# Antibody substitutions against a zinc-dependent peptidase

Target, a zinc-dependent peptidase from the bacterial candidate phyla: MIGVFQQESLKLFNIVEGVTKKYLNQSSRHAGFFRLPPNSHNLLRKQYNAITILNHIAAKNKVNFDIKVALVDVDIYIRNMNFIFGLADPSKKTALVSTYRLTGNKMEEHISKEVIHEIGHLLGLRHCSNSKCVMHFSNTLNDTKNKDITFCKDCRKKIG

Starting antibody Fv, numbered sequentially along each chain: VH: QVQLVQSGAEVKKPGASVKLSCKASGYTSEDYSIHWVRQAPGQSLEWLGWIFMNVVLEQYSQKFQDRVTITRDTSARTSYMELSSLRSGDTAVYFCARGDISEDILVLDYWGKGTLVTVSS VL: DIQMTQSPDSLAVSLGERATINCKSSQSVYDSGEGKDYLAWYQQKPGQPPKVLIYWASSRFSGVPDRFSASGSGTDFTLTISSLQAADVAVYYCHQYDDGPVTFGQGTKVEIK

The two are predicted to dock like this:
Amino acid sequence: MIGVFQQESLKLFNIVEGVTKKYLNQSSRHAGFFRLPPNSHNLLRKQYNAITILNHIAAKNKVNFDIKVALVDVDIYIRNMNFIFGLADPSKKTALVSTYRLTGNKMEEHISKEVIHEIGHLLGLRHCSNSKCVMHFSNTLNDTKNKDITFCKDCRKKIG
Amino acid sequence: QVQLVQSGAEVKKPGASVKLSCKASGYTSEDYSIHWVRQAPGQSLEWLGWIFMNVVLEQYSQKFQDRVTITRDTSARTSYMELSSLRSGDTAVYFCARGDISEDILVLDYWGKGTLVTVSS
Amino acid sequence: DIQMTQSPDSLAVSLGERATINCKSSQSVYDSGEGKDYLAWYQQKPGQPPKVLIYWASSRFSGVPDRFSASGSGTDFTLTISSLQAADVAVYYCHQYDDGPVTFGQGTKVEIK
């Protein structure tokens, strides 16, 4: 059971539920909305620290979800990176996806790929060198556009 | 006090692979990175990449990205670095170092003693 | 990649005299989001791993003697040893850690004259 958390401005549960069922055969539940922790905001960068947000969501895990996925519409970063699309911590069974840079006519497709990618990490997968695998690391939106939403054969074998 | 304990010296032939380990002791934080840095005899320090110990994120030197794989075992507090397709120019001491992210300092504050890898025919 | 260039490559200084090492980056290492120059200095003695001396361009790391000081911002940085001691014979490296991949200067060997 996947718990889906969203920033109050987002209405993405139905998309996430659809893709997690279709590509992972996993059920999802709307786990509620949340406000960004104030200490995640870096005013000079105009960005939010992804580790701080992820840990905030992980701490809400008093409910019995197998994994948690949080979606935000703010730009996120981690130190030594100008930005990231998402982040996963398997030890906390929690992932974070930012929609801020996943834009354009195919925005929902881009968001879906990133959600599946981060959940793939929670299922034990690492980044994949196959540029068509959803587990391929995206440095840019173009990398996300170029990869498929599906796992390659090797990654699919690792998750059963 | 933090210590980074590295695996022992390796002697390899060209074309082989080597996998080195770096275990952190005396430190329990989940918010640090491990960097891998090598130094050939008489040469400068050369960065290979880094990995976070908790979140799934790593970065590689562009020069080495095709031959280096950095992994971790979070429960064992151990990072691994594997270098493939070895050549004589890969003879070096390979260090691991902790990237302390507390208070955004990010400096490499603790270093392992290094592992000598010798590549000879 | 940000190129880090040190000068000189080697330096011979009499005991008790001042040693000065320069480091130049090919682009600014100032992180406007953190308000810091992400520039560090390391000391490496033969057979040992490097040890950090300075972080954020000018902040002395814990336990580093106050004869070590550093200055600079943006692209130009300086490490100074105000009164060289025998224990200071080492290779010194500047290091940028603002933009990954992180990079090191080529090193400056400091010797007793």

All structures and rankings here come from computed predictions, not from measurements of binding.

## 1. What does light D31->T do in CDR-L1?

Result: The ranking holds level, and the start remains the working design. D31 forms a salt bridge with target R45, whereas the neutral threonine has no lasting contact. That charge pair appears dispensable.

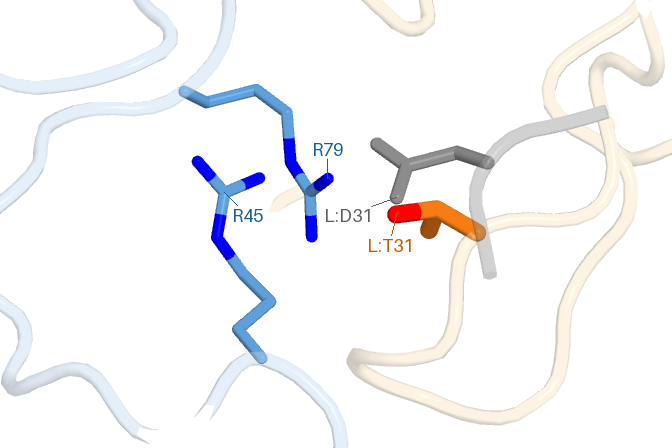
Light D31->T with target R45 and R79; close-ups show old side chains in gray, new ones in orange and target residues in blue. Dashes in these pictures mark polar contacts in a single prediction; a bond that most other predictions lack is treated as absent in the text.

## 2. How do heavy E58->K, light E34->S and light G100->L fare together?

Result: The variant ranks far lower and is dropped. Beforehand, heavy E58 in CDR-H2 hydrogen-bonds to target H127, light E34 in CDR-L1 hydrogen-bonds to target N42, and light G100 in CDR-L3 grazes target N80. The variant cannot be placed reliably, so its contacts are unknown and no one substitution can be blamed.

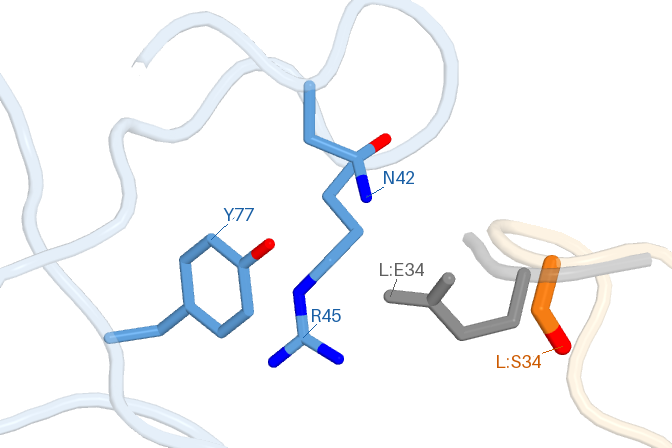
Light E34->S, laid onto the earlier pose, with target N42, R45 and Y77.

## 3. What comes of light G35->Q with light Y97->F?

Result: The pair ranks higher and enters the working design. In CDR-L1, glutamine reaches target L44, where glycine has no stable contact. In CDR-L3, Y97's backbone hydrogen bond to target N80 gives way to packing by F97. The added packing may help, but the two effects cannot be separated.

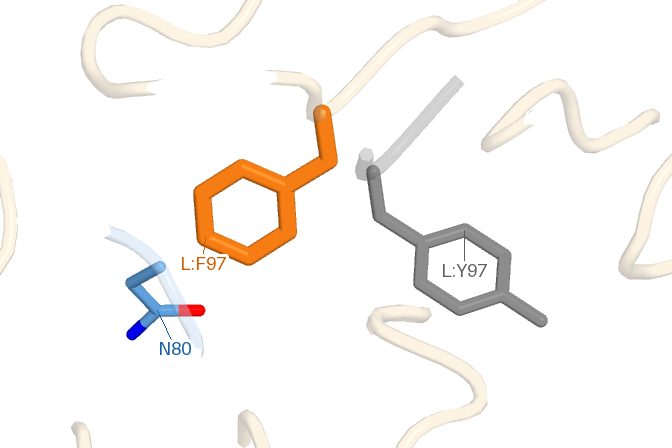
Light Y97->F with target N80.

## 4. What does heavy G99->M do in CDR-H3?

Result: It ranks far higher and is carried forward. Neither glycine nor methionine keeps a contact with the target, which suggests an indirect effect, perhaps bracing the loop.

Heavy I101 gains a backbone hydrogen bond to target R79, while heavy D31 and W50 now pack against target I51 and M81, respectively. These gains apparently outweigh the loss of heavy L57's packing on target M81, light F97's packing on target N80 and light E34's bond to target N42.

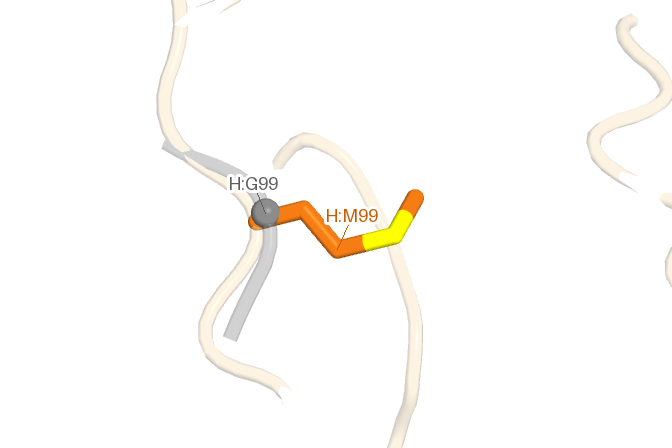
Heavy G99->M, with no target residue near enough to draw.

## 5. How does the light-chain trio D31->N, E34->D and F97->D fare?

Result: It ranks lower and is not kept. Position 31 loses its salt bridge to target R45, but D34 pairs with both that arginine and E34's partner, target R79. D97 hydrogen-bonds to target N80, which F97 only brushes. The cost may lie elsewhere: backbone hydrogen bonds from heavy I101 to target R79 and from light D99 to target N80 disappear.

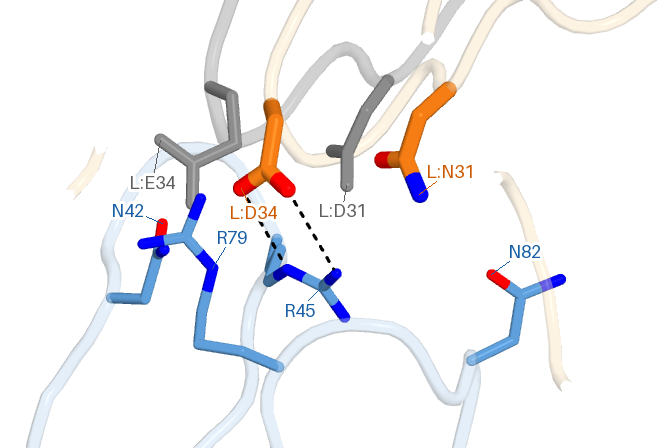
Light E34->D and D31->N with target N42, R45, R79 and N82.

## 6. What happens with heavy I101->A in CDR-H3?

Result: Alanine ranks lower, so isoleucine stays. I101 packs against target I78 and hydrogen-bonds through its backbone to target R79; alanine merely skims R79. The larger hydrophobic side chain probably holds the backbone in place. New contacts, including a salt bridge from heavy D104 to target R79, do not compensate.

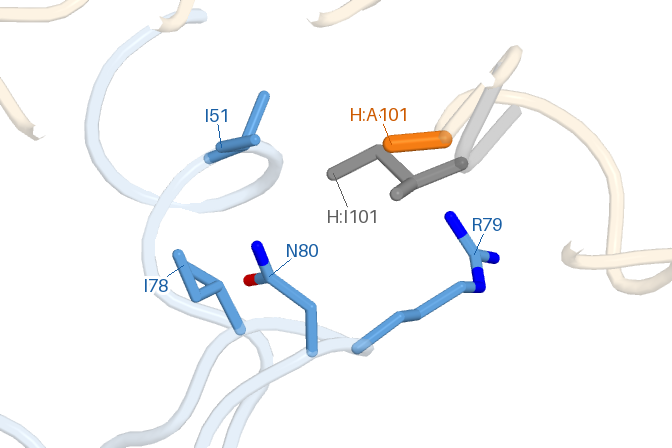
Heavy I101->A with target I51, I78, R79 and N80.

## 7. What about light D98->N and D99->P in CDR-L3?

Result: This trial ranks lower, leaving the working design unchanged. Position 98 loses only faint contacts. D99, however, bonds backbone to backbone with target N80, and both packs against and hydrogen-bonds to target N82. Proline, with no backbone NH or polar side chain, keeps only glancing contact, and light G100 also loses its bond to target N80. Disruption of this network is the likely cost.

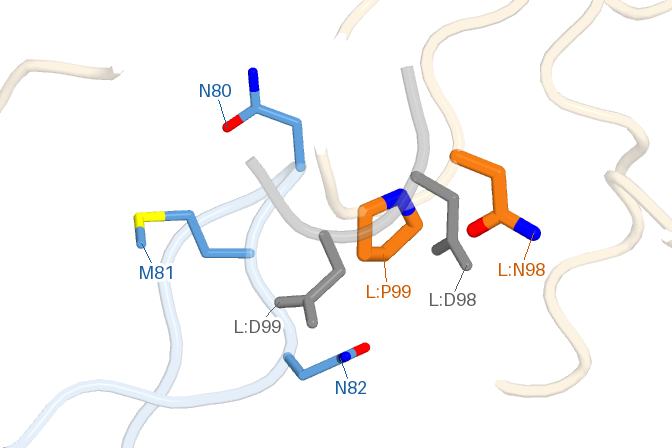
Light D99->P and D98->N with target N80, M81 and N82.

## 8. How do heavy V55->N and light G100->L fare?

Result: They rank far lower and are discarded. In the working design, heavy V55 in CDR-H2 rests on target strand residues L87 and D89, and light G100 bonds backbone to backbone with target N80. Polar asparagine may suit the leucine poorly, or the added bulk may distort CDR-L3, but the variant's placement is too uncertain to tell.

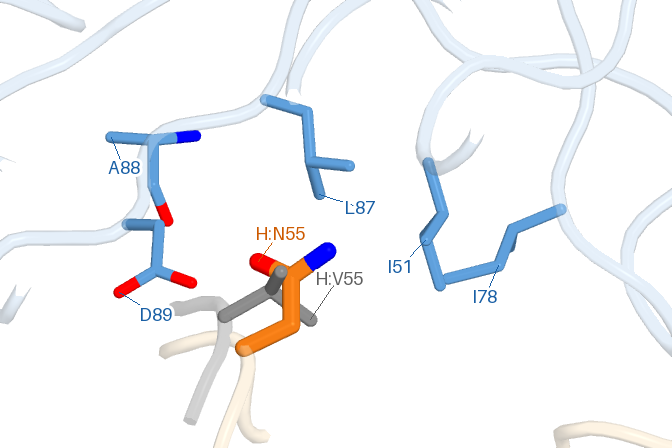
Heavy V55->N, laid onto the earlier pose, with target I51, I78, L87, A88 and D89.

## 9. What follows from heavy L106->K with light G33->E?

Result: The pair ranks far lower and is set aside. Heavy L106 in CDR-H3 packs against target R79; lysine instead hydrogen-bonds to its backbone, bringing a positive charge near the arginine. Light position 33 in CDR-L1 only brushes target L44 and R45 in either form. Light D31 and E34 lose their salt bridges, and light D99 its backbone bond to target N80. Either substitution could be responsible.

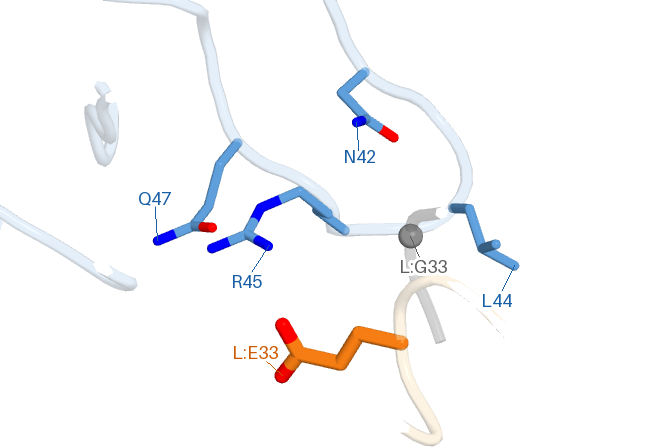
Light G33->E with target N42, L44, R45 and Q47.

## 10. What does light S32->Y do in CDR-L1?

Result: It ranks about the same, and serine is retained. Both residues just graze target L44, so the aromatic ring seems to find nothing more to pack against.

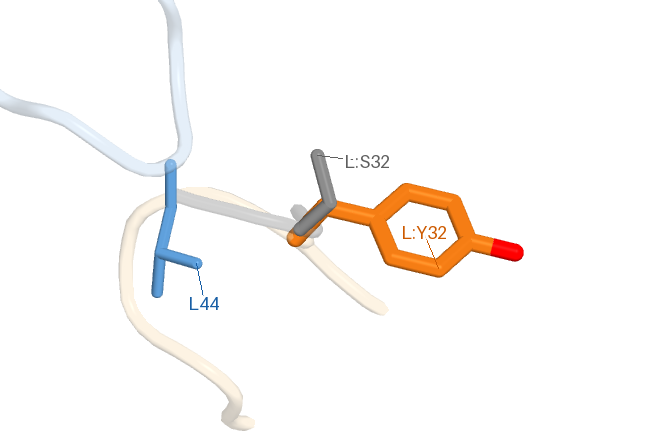
Light S32->Y with target L44.

## 11. What happens with light G100->N in CDR-L3?

Result: Asparagine ranks far lower, and glycine stays. The backbone bond to target N80 vanishes, along with light D99's bond to the same residue and heavy I101's to target R79. This loop may need glycine's small size or backbone freedom, which would also fit both trials containing light G100->L.

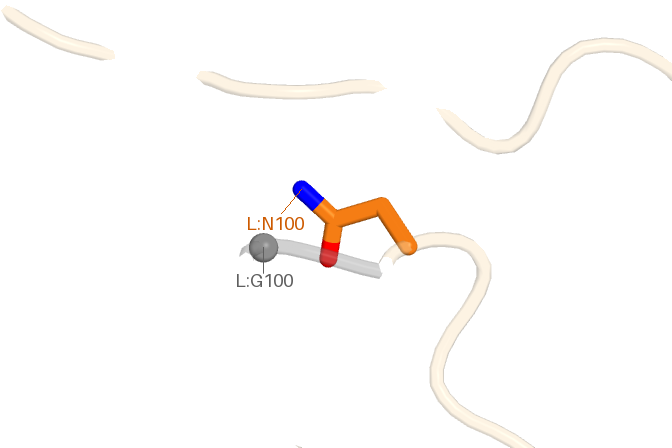
Light G100->N, with the old binder laid onto the new pose and no target residue near enough to draw.

## 12. How do heavy D31->R, heavy S102->Q and light F97->H fare?

Result: The combination ranks far lower and is not adopted. Heavy position 31 in CDR-H1 still packs on target I51, heavy 102 in CDR-H3 still skims target R79, and light H97 packs more closely on target N80. Light D99 loses its backbone bond to that asparagine, but the contacts do not clearly explain so large a fall.

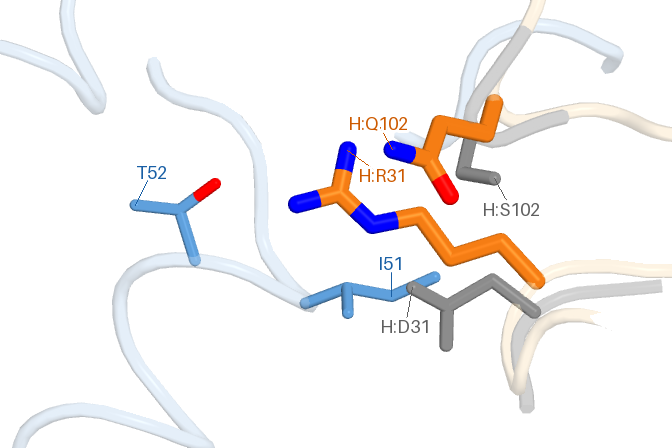
Heavy D31->R and S102->Q with target I51 and T52.

## 13. What comes of heavy D31->N, heavy D104->P and light Y38->L?

Result: The variant ranks higher and becomes the working design. Heavy N31 keeps the packing on target I51. In CDR-H3, P104 makes a backbone hydrogen bond to target R79, which D104 only grazes; proline may stiffen the loop in a suitable shape. Light position 38 in CDR-L1 gives up faint contacts with target R45 and N80, and light D31 loses its salt bridge to target R45. No substitution can be credited alone.

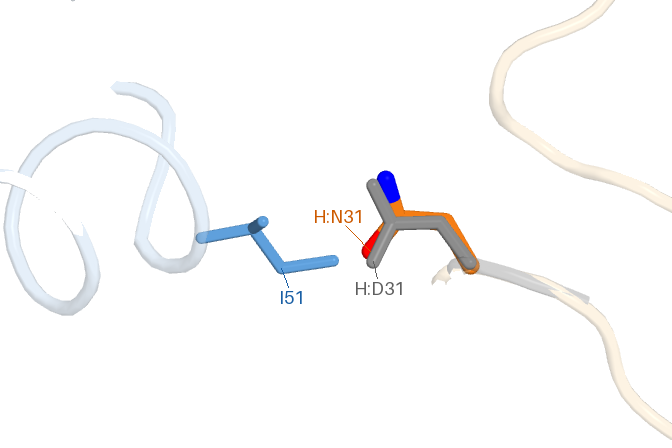
Heavy D31->N with target I51.

## 14. What about heavy E58->T with light G33->H?

Result: The pair ranks far lower and is dropped. Heavy E58 packs on and hydrogen-bonds to target H127, which the shorter threonine may not reach. Histidine adds bulk where light G33 brushes target N42 and R45. No dependable placement emerges, so both explanations are tentative.

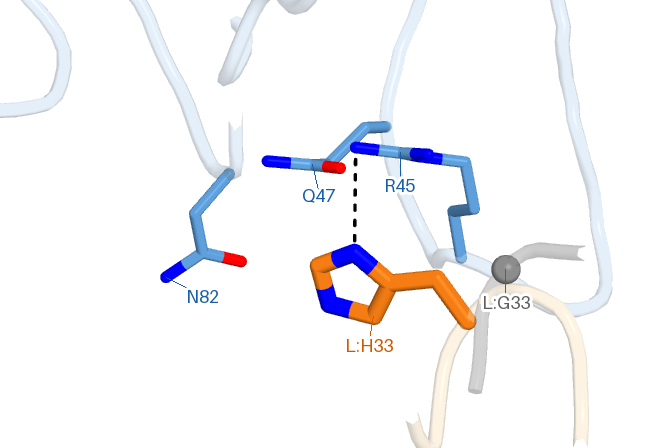
Light G33->H with target R45, Q47 and N82.

## 15. How do heavy E103->T and light G33->L fare?

Result: They rank far lower, and neither is kept. Light L33 gains packing on target N42 and R45. In CDR-H3, however, position 103 and P104 lose their backbone bonds to target R79, and heavy I101 stops packing on it. Although P104 now packs there, the lost bonds probably matter more.

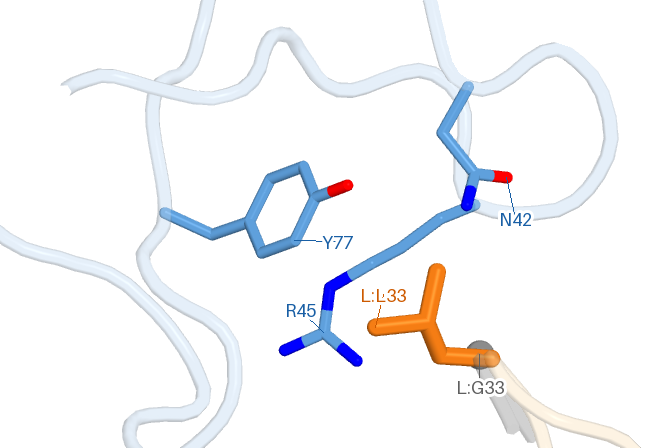
Light G33->L with target N42, R45 and Y77.

## 16. What follows from heavy N54->G, light G33->L and light E34->D?

Result: This trio ranks far lower, so the working design stands. Heavy position 54 in CDR-H2 only skims target D89 and P90 in either form. Light L33 packs on target R45 and N82, while the salt bridge from light 34 moves from target R79 to R45. Heavy E103 and P104 lose their bonds to target R79 without being substituted, suggesting that contact with R45 is a poor exchange.

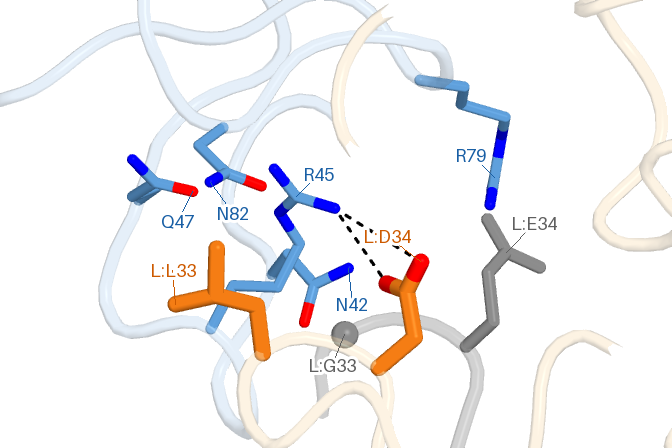
Light G33->L and E34->D with target N42, R45, Q47, R79 and N82.

## 17. What happens with heavy E103->K, light E34->P and light F97->W?

Result: The variant ranks far lower and is discarded. Target R79 loses its salt bridge with light 34, its backbone bond from heavy 103 and its packing with heavy I101. Light W97 only brushes target N80, as phenylalanine does. Removing two acids and adding a lysine plausibly disfavors the arginine, and heavy E30 also ends up near the like-charged target D89.

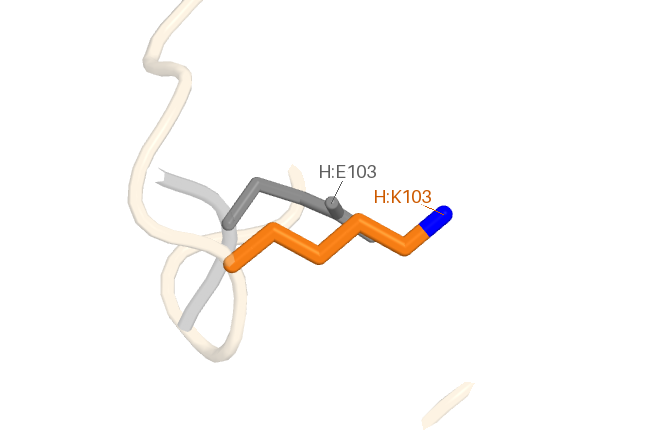
Heavy E103->K, with no target residue near enough to draw.

## What does this target want from a binder?

The best design comes from trial 13 and ranks far higher than the start, with a confidently predicted interface. It carries heavy D31->N, G99->M and D104->P, plus light G35->Q, Y38->L and Y97->F.

Final sequence: VH: QVQLVQSGAEVKKPGASVKLSCKASGYTSENYSIHWVRQAPGQSLEWLGWIFMNVVLEQYSQKFQDRVTITRDTSARTSYMELSSLRSGDTAVYFCARMDISEPILVLDYWGKGTLVTVSS VL: DIQMTQSPDSLAVSLGERATINCKSSQSVYDSGEQKDLLAWYQQKPGQPPKVLIYWASSRFSGVPDRFSASGSGTDFTLTISSLQAADVAVYYCHQFDDGPVTFGQGTKVEIK

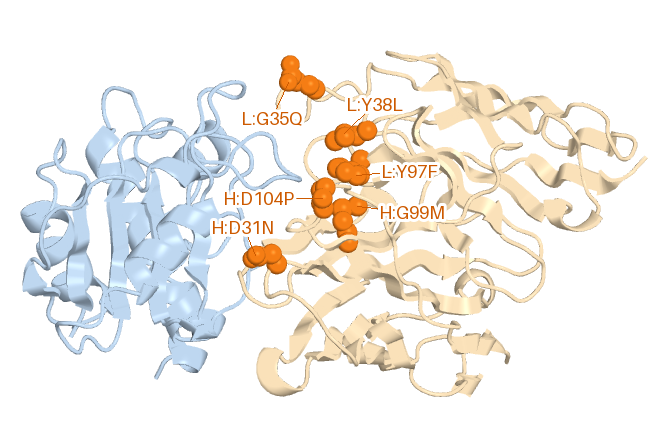
The final complex, with the target pale blue, the binder pale orange and side chains that differ from the start as orange spheres.

The predictions favor a close fit around the target loop from I78 to N82. Target R79 takes backbone hydrogen bonds from heavy I101, E103 and P104, packing from heavy I101 and L106, and a salt bridge from light E34. Target N80 pairs with light G100's backbone, and target N82 with light D99. Single substitutions support methionine over glycine at heavy 99, isoleucine over alanine at heavy 101, and glycine at light 100.

In the modelled complex, CDR-H2 supplies hydrophobic side chains: heavy W50, F52, V55 and L57 cover target M81, I78, L87 and F137. Heavy V56 bonds backbone to backbone with target A88, and heavy E58 hydrogen-bonds to target H127.

The predictions disfavor trading bonds to target R79 or N80 for contacts around target R45, and extra bulk at light 32 brings no gain. Replacing heavy E58 or light G33, or putting lysine at heavy 103 or 106, also accompanies much lower rankings, though each is tested only alongside other substitutions.